# Fitting a nanobody to the helices and strand of an ABM domain

A lone phenylalanine sits among the helical residues of this binding site, which also takes in a neighbouring beta strand. The target is an ABM domain-containing protein from Pseudomonadota, and the binder is a nanobody. All structures and outcomes here were computed by comparing predicted interfaces, and none was measured.

Target sequence: MGIKFIVAVITTEPAHADAVEQALQAAVPAVRAEPGCIQYDLHRDQSKPGRFVMIEQWSNEQALKAHGEAEAFRKLSALLSGRASLEITDLAKIA

Starting nanobody: QVQLQESGGGLVQPGGSLRLSCAASGFTIMVDRMSWVRQAPGEGREWVSSILVIFDVVYYADSVKGRFTIARDNVKNTLYLLMDSLKSDDTAVYYCARTDLLGSPASWGQGTQVTVSS

Here is the predicted structure of the unmutated complex.
Amino acid sequence: MGIKFIVAVITTEPAHADAVEQALQAAVPAVRAEPGCIQYDLHRDQSKPGRFVMIEQWSNEQALKAHGEAEAFRKLSALLSGRASLEITDLAKIA
Amino acid sequence: QVQLQESGGGLVQPGGSLRLSCAASGFTIMVDRMSWVRQAPGEGREWVSSILVIFDVVYYADSVKGRFTIARDNVKNTLYLLMDSLKSDDTAVYYCARTDLLGSPASWGQGTQVTVSS
Repeated sequence: MGIKFIVAVITTEPAHADAVEQALQAAVPAVRAEPGCIQYDLHRDQSKPGRFVMIEQWSNEQALKAHGEAEAFRKLSALLSGRASLEITDLAKIA
Repeated sequence: QVQLQESGGGLVQPGGSLRLSCAASGFTIMVDRMSWVRQAPGEGREWVSSILVIFDVVYYADSVKGRFTIARDNVKNTLYLLMDSLKSDDTAVYYCARTDLLGSPASWGQGTQVTVSS
């Protein structure tokens, strides 16, 4: 099974939430166009202002590596640096 | 509790090689940015190399490119710095550091001394 399942949680102070959300939204079309991107869906936590969740699937490890090297991720990371924290969970599907 | 423990430092002649290790516990290096930073006596800290482990994306300072290689072993949860063609200017305490992928917040090891002297 080569599909990579990723959950990324982005957390920021509520005062930065609109700017962070706009940066995340702006990245979505470019990331979805990357080879091997199966899913890249942005969510807002309805209970915690300033908490966002990206739910991701990539066709294989090589696609995920290419994403980490891609301009879209580098630009997003630069915009978020100093304004947000990022927690990533690398998942194995078990059901 | 996040802990980082460096090892593998020592005394080596110019042109020699060393492999530094950083054993991590309390977190999985797979999902973080891992870095090597060095500090020579009387100087500020100098960034040496970083790896975004989940992406296998590596970066090097210009002063070490082509001589140093950052690597990891995800099973052992250990970061490495392979140093070749060592010069006297590489003499420093080398620290392993951990951040999230956006660079915040930092956890540091205690450091390991590398001395390059004839």

Residues are numbered sequentially along each chain, without an antibody numbering scheme. At the start, the binder's CDR2 loop lay against the target's helical surface, with F55 touching that phenylalanine, F73. CDR3 met the strand around target L86, and V31 in CDR1 touched target I88. Each round began from the best design so far.

## The helical surface and its CDR2 contacts

In round 1, F55Y/L101I was predicted to bind better than the start. The binder's Y55 kept the old ring's contacts with target L64, H67, G68 and F73 and added I88. In CDR3, I101 still touched target L86 and I88 and gained a backbone-to-backbone hydrogen bond with L86.

Elsewhere, binder I54 picked up target I88 and D90, binder D56 traded a backbone hydrogen bond to K65 for packing, and binder L102 lost its backbone hydrogen bond to S81. Neither substitution could be credited alone, and both were carried forward.

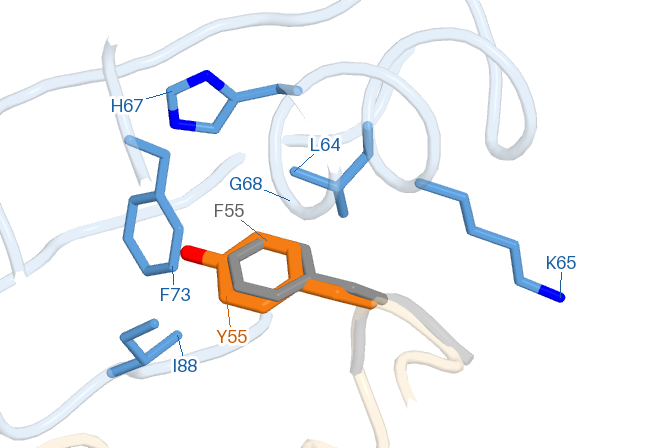
F55Y, with the old side chain in gray, the new one in orange, and target residues including L64, F73 and I88 in blue. Here and below, any dashes link polar atoms that lie close in one sampled model; the text counts only contacts that most of the models share.

Round 2 tried Y55V, and predicted affinity was far lower than for the best design so far. The variant could not be placed reliably on the target. Valine is hydrophobic, but probably too short to span the surface from target L64 to F73 and I88 as the ring had.

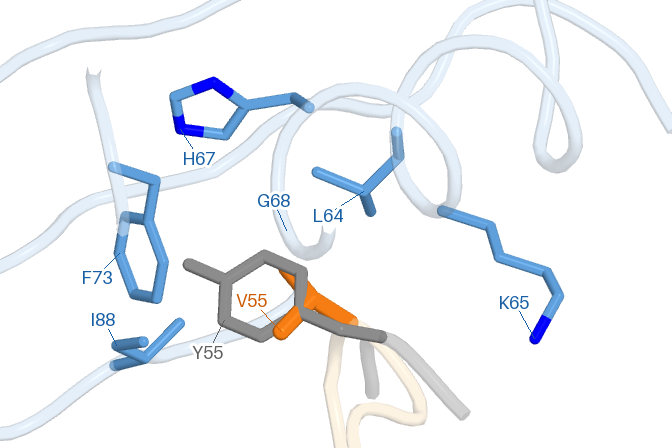
Y55V beside target L64, H67, F73 and I88.

After Y55N/V57E in round 3, computed affinity fell steeply, again without a dependable pose. Asparagine removed the binder's ring, while glutamate put a negative charge where valine had touched target G68 and the acidic E69. Lost packing, repulsion or both could have been responsible.

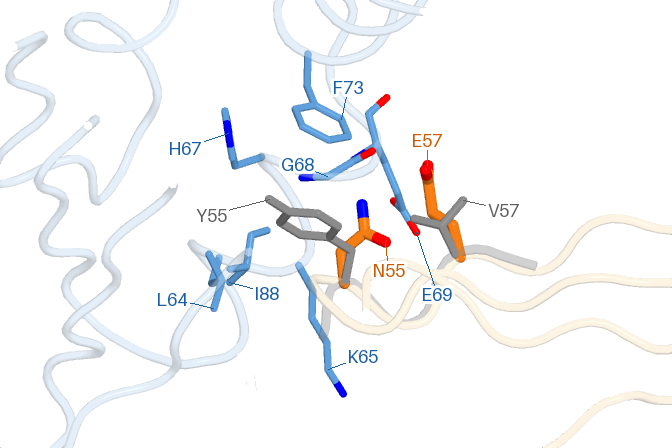
Y55N/V57E laid onto the earlier design's pose, near target G68, E69 and F73.

## CDR3 along the strand

In round 4, L102I left the binder's predicted hold much looser. Leucine had nestled between helix and strand, against target S77, L80, A84, S85 and L86. Isoleucine branches closer to the backbone and may have suited that space less well, though the resulting pose was too uncertain to show how.

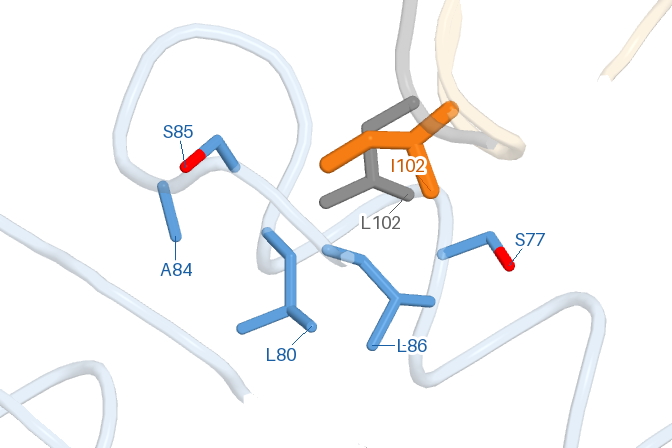
L102I among target S77, L80, A84, S85 and L86.

Round 5, D100I, brought a large loss in predicted affinity and no trustworthy pose. The binder's aspartate had rested against target S85 and L86 and hydrogen-bonded to the L86 backbone. An isoleucine side chain cannot make such a bond, so it may have left a polar backbone group without a partner.

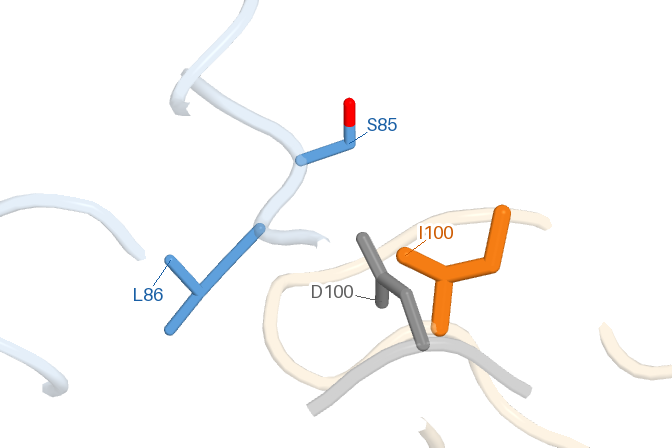
D100I next to target S85 and L86.

The prediction for L102F in round 6 placed it far below the best design so far. Its binding geometry was unresolved, but a broad, rigid ring may have been difficult to fit where leucine had sat between target L80 and L86.

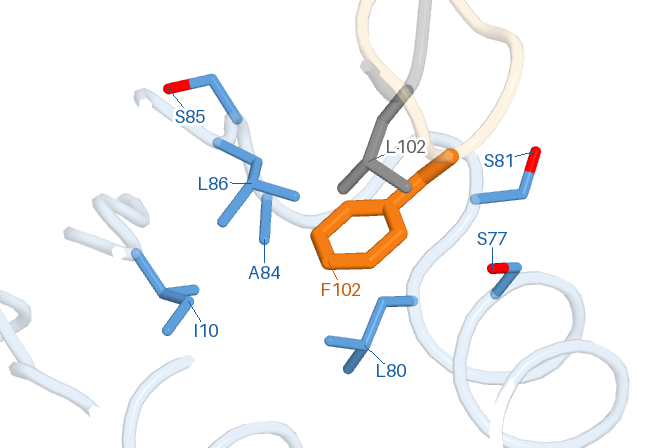
L102F with target I10, S77, L80 and L86.

For I101T in round 7, expected affinity was lower. Threonine preserved the backbone hydrogen bond with target L86 and still touched L86 and I88, though its smaller, more polar side chain probably covered them less well. Binder V31 also lost contact with target I88, and binder I54 with L64, while binder D56 went from packing against K65 back to a backbone hydrogen bond.

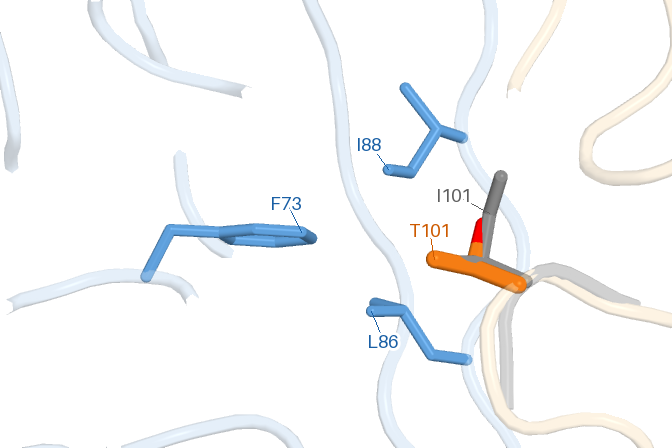
I101T beside target F73, L86 and I88.

## The charged residues of the site

After D56T in round 8, modelled affinity dropped. In the best design so far, this CDR2 aspartate lay against target K65 and formed a salt bridge with it. Neutral threonine only grazed the lysine, suggesting that the charge pairing had been useful.

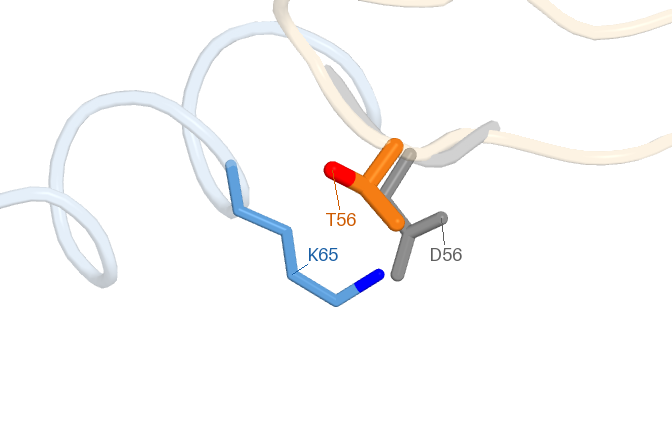
D56T next to target K65.

In round 9, M30H made the predicted hold much tighter. The methionine in CDR1 had hardly reached target D90, whereas histidine settled against it and formed a hydrogen bond. Giving that carboxylate a polar partner plausibly explained the gain, which came even though binder Y55 lost contact with target H67. M30H was carried forward.

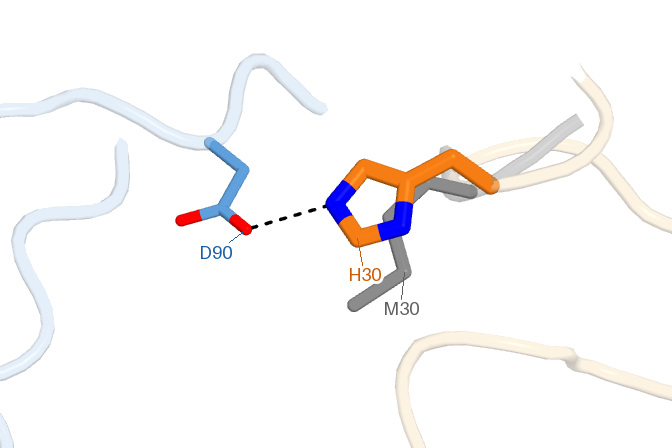
M30H next to target D90.

## Where helix meets strand

Round 10, L102M, produced a large predicted loss, and the binder's position became uncertain. Methionine is hydrophobic like leucine, but unbranched and more flexible. It may have lacked the forked tip that fitted against target L80, A84 and L86.

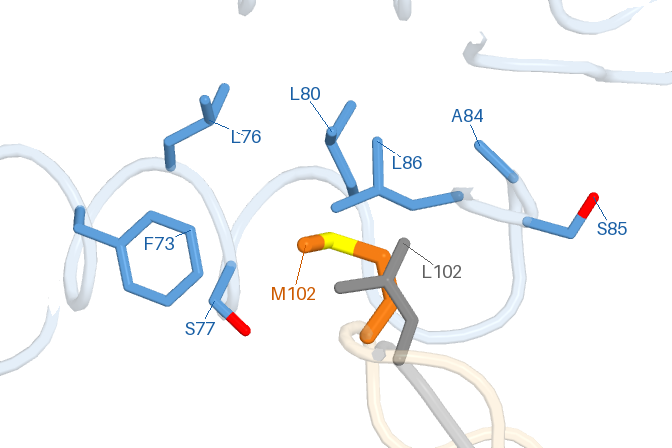
L102M among target F73, L76, L80, A84 and L86.

## CDR1 and the helical surface

In round 11, D32Y ranked above the best design so far in predicted binding and was kept. Neither the old nor the new CDR1 side chain touched the target consistently, so direct contacts did not explain the gain. Elsewhere, binder Y55 regained target H67, and the framework residue R72 came close to the similarly charged target K65. The effect may have been indirect, perhaps through loop shape.

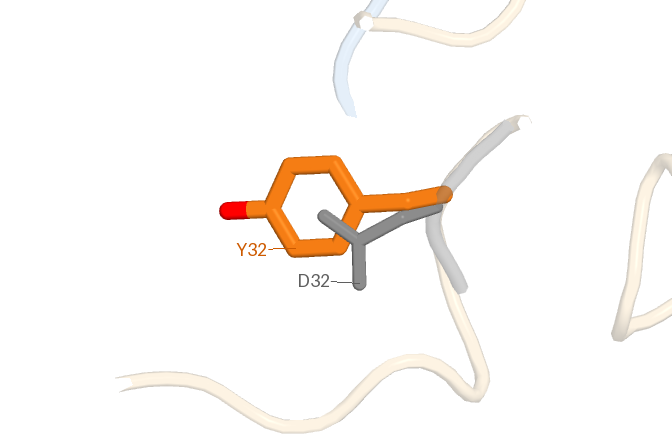
D32Y, with no target residue close enough to be drawn.

With Y55R in round 12, computed affinity was far lower, and no reliable pose emerged. Arginine has plenty of length, but it replaced an aromatic ring with a flexible, charged side chain. That was probably a poor match for the nonpolar target residues L64, F73 and I88.

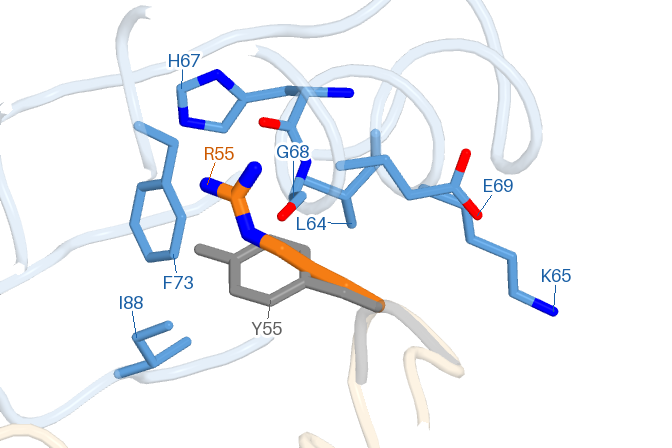
Y55R laid onto the earlier design's pose, near target L64, K65, F73 and I88.

After H30R in round 13, predicted affinity was about the same. In place of histidine's hydrogen bond and packing with target D90, arginine formed salt bridges with target E61 and D90, but also approached the positive K4. The advantages and costs may have cancelled, and the binder kept H30.

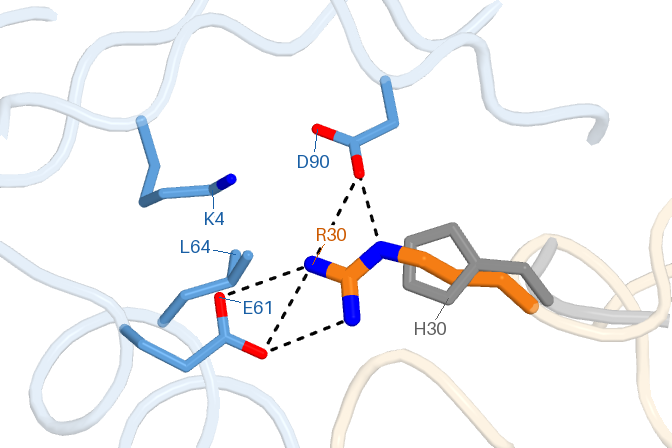
H30R among target K4, E61, L64 and D90.

## CDR2 beside G68 and E69

In round 14, V57N loosened the modelled hold. The binder's valine had touched both target G68 and E69. Asparagine stayed against G68 and hydrogen-bonded to its backbone, but gave up E69. The new bond apparently did not repay the lost packing, perhaps because an amide must shed water to form it.

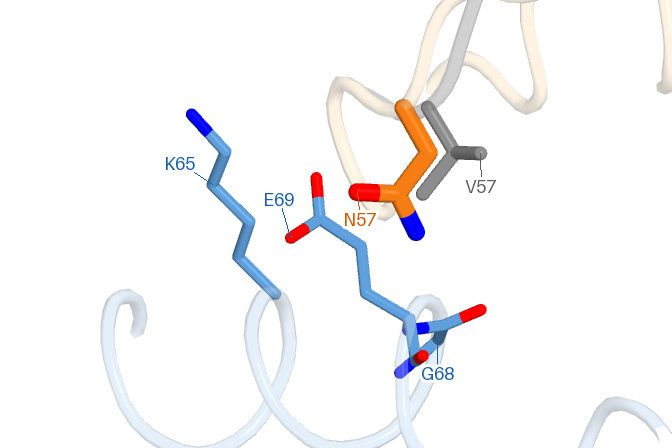
V57N near target K65, G68 and E69.

Round 15, V57Y, also gave a predicted loss. Tyrosine kept the contact with target E69 but lost G68. Together with the asparagine result, this suggested that compact valine suited the position because it could lie against both residues at once.

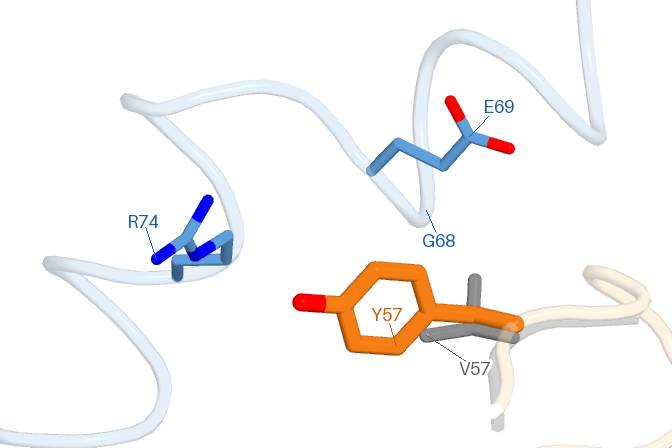
V57Y near target G68, E69 and R74.

## Across the CDR2 and CDR3 footprint

The calculation for D100S in round 16 put it far below the best design so far, with no convincing pose. Serine can form hydrogen bonds, but it is shorter than aspartate and uncharged. Since isoleucine had also fared badly, the target backbone at L86 seemed to favor the reach and chemistry of the carboxylate.

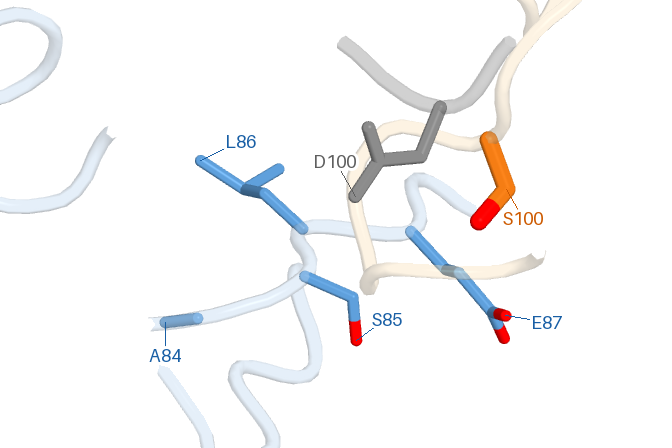
D100S laid onto the earlier design's pose, beside target A84, S85, L86 and E87.

For Y55I in round 17, expected affinity was far lower. Isoleucine retained only target L64, giving up the ring's contacts with H67, G68, F73 and I88. Its neighbours shifted too: binder L52 reached target F73, binder I54 exchanged L64 for T89, and binder V31 lost I88. These adjustments apparently could not replace a broad aromatic face.

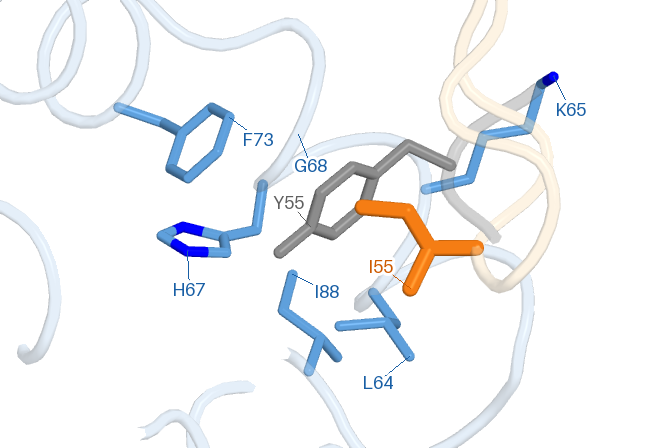
Y55I with target L64, H67, G68, F73 and I88.

After D56W/L102S in round 18, predicted affinity fell sharply, and the complex could not be modelled with confidence. Tryptophan removed the charge that had paired with target K65, and serine removed the hydrophobic bulk beside target L80 and L86. Both binder positions had already been sensitive to single substitutions, so the loss could not be assigned to either alone.

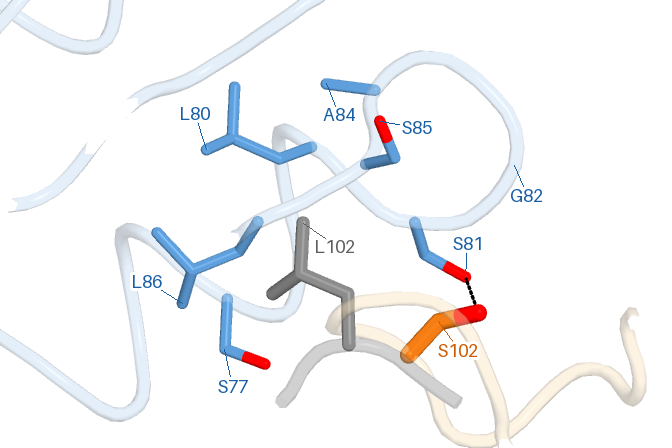
L102S among target S77, L80, A84 and L86.

Round 19 repeated L102I, now in a binder carrying M30H and D32Y, and it left the predicted hold looser. The drop was less severe than in round 4, and this time isoleucine was seen against the same target residues as leucine: S77, L80, A84, S85 and L86. Those contacts did not explain the loss, which may have reflected a finer difference in fit.

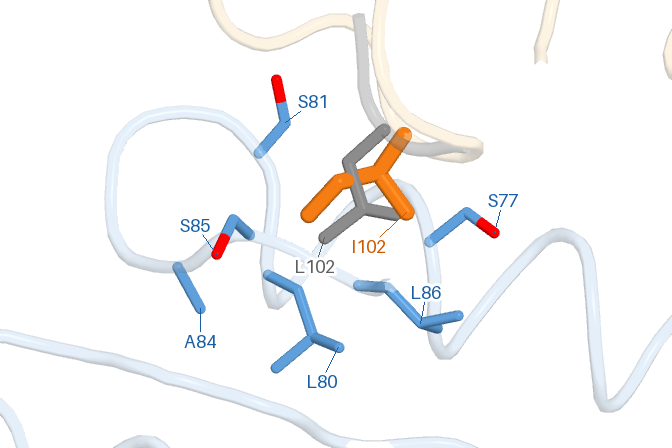
L102I beside target S77, L80, S81, A84, S85 and L86.

## The whole interface

The best design overall carried M30H/D32Y/F55Y/L101I. It was predicted to bind far better than the start, and its interface was modelled with confidence.

Final nanobody: QVQLQESGGGLVQPGGSLRLSCAASGFTIHVYRMSWVRQAPGEGREWVSSILVIYDVVYYADSVKGRFTIARDNVKNTLYLLMDSLKSDDTAVYYCARTDILGSPASWGQGTQVTVSS

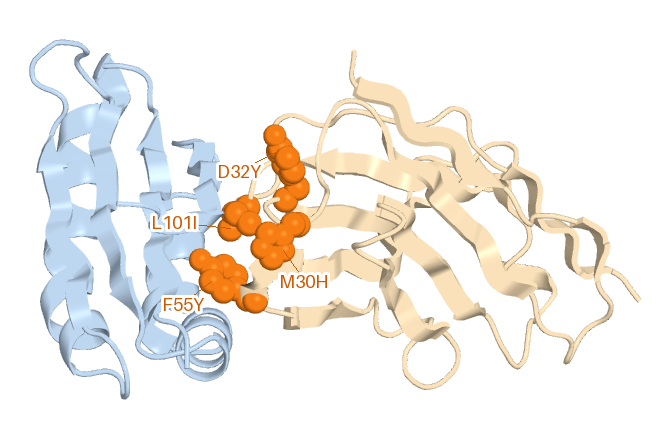
The final complex, with the target in pale blue, the binder in pale orange, and side chains that differ from the start as orange spheres.

On the helical surface, the predictions favored an aromatic ring at binder position 55, with tyrosine spanning target L64, H67, G68 and F73 and reaching I88 on the strand. Valine, isoleucine and arginine were all very costly there. Beside the ring, they preferred an acidic residue at 56 to pair with target K65, and compact valine over asparagine or tyrosine at 57.

Along the strand, they favored aspartate at binder position 100 for the target's L86 backbone, with neither serine nor isoleucine an adequate replacement. Position 101 did better with hydrophobic isoleucine than with threonine against target L86 and I88. Position 102 called for leucine in particular, since even isoleucine, methionine and phenylalanine lowered predicted affinity.

In CDR1, the predictions favored a hydrogen-bond donor at position 30 facing target D90, with histidine and arginine about equal, and tyrosine over aspartate at 32 for reasons that remained unclear. Above all, they argued against giving up the ring at 55, the carboxylate at 100 or the shape of leucine at 102.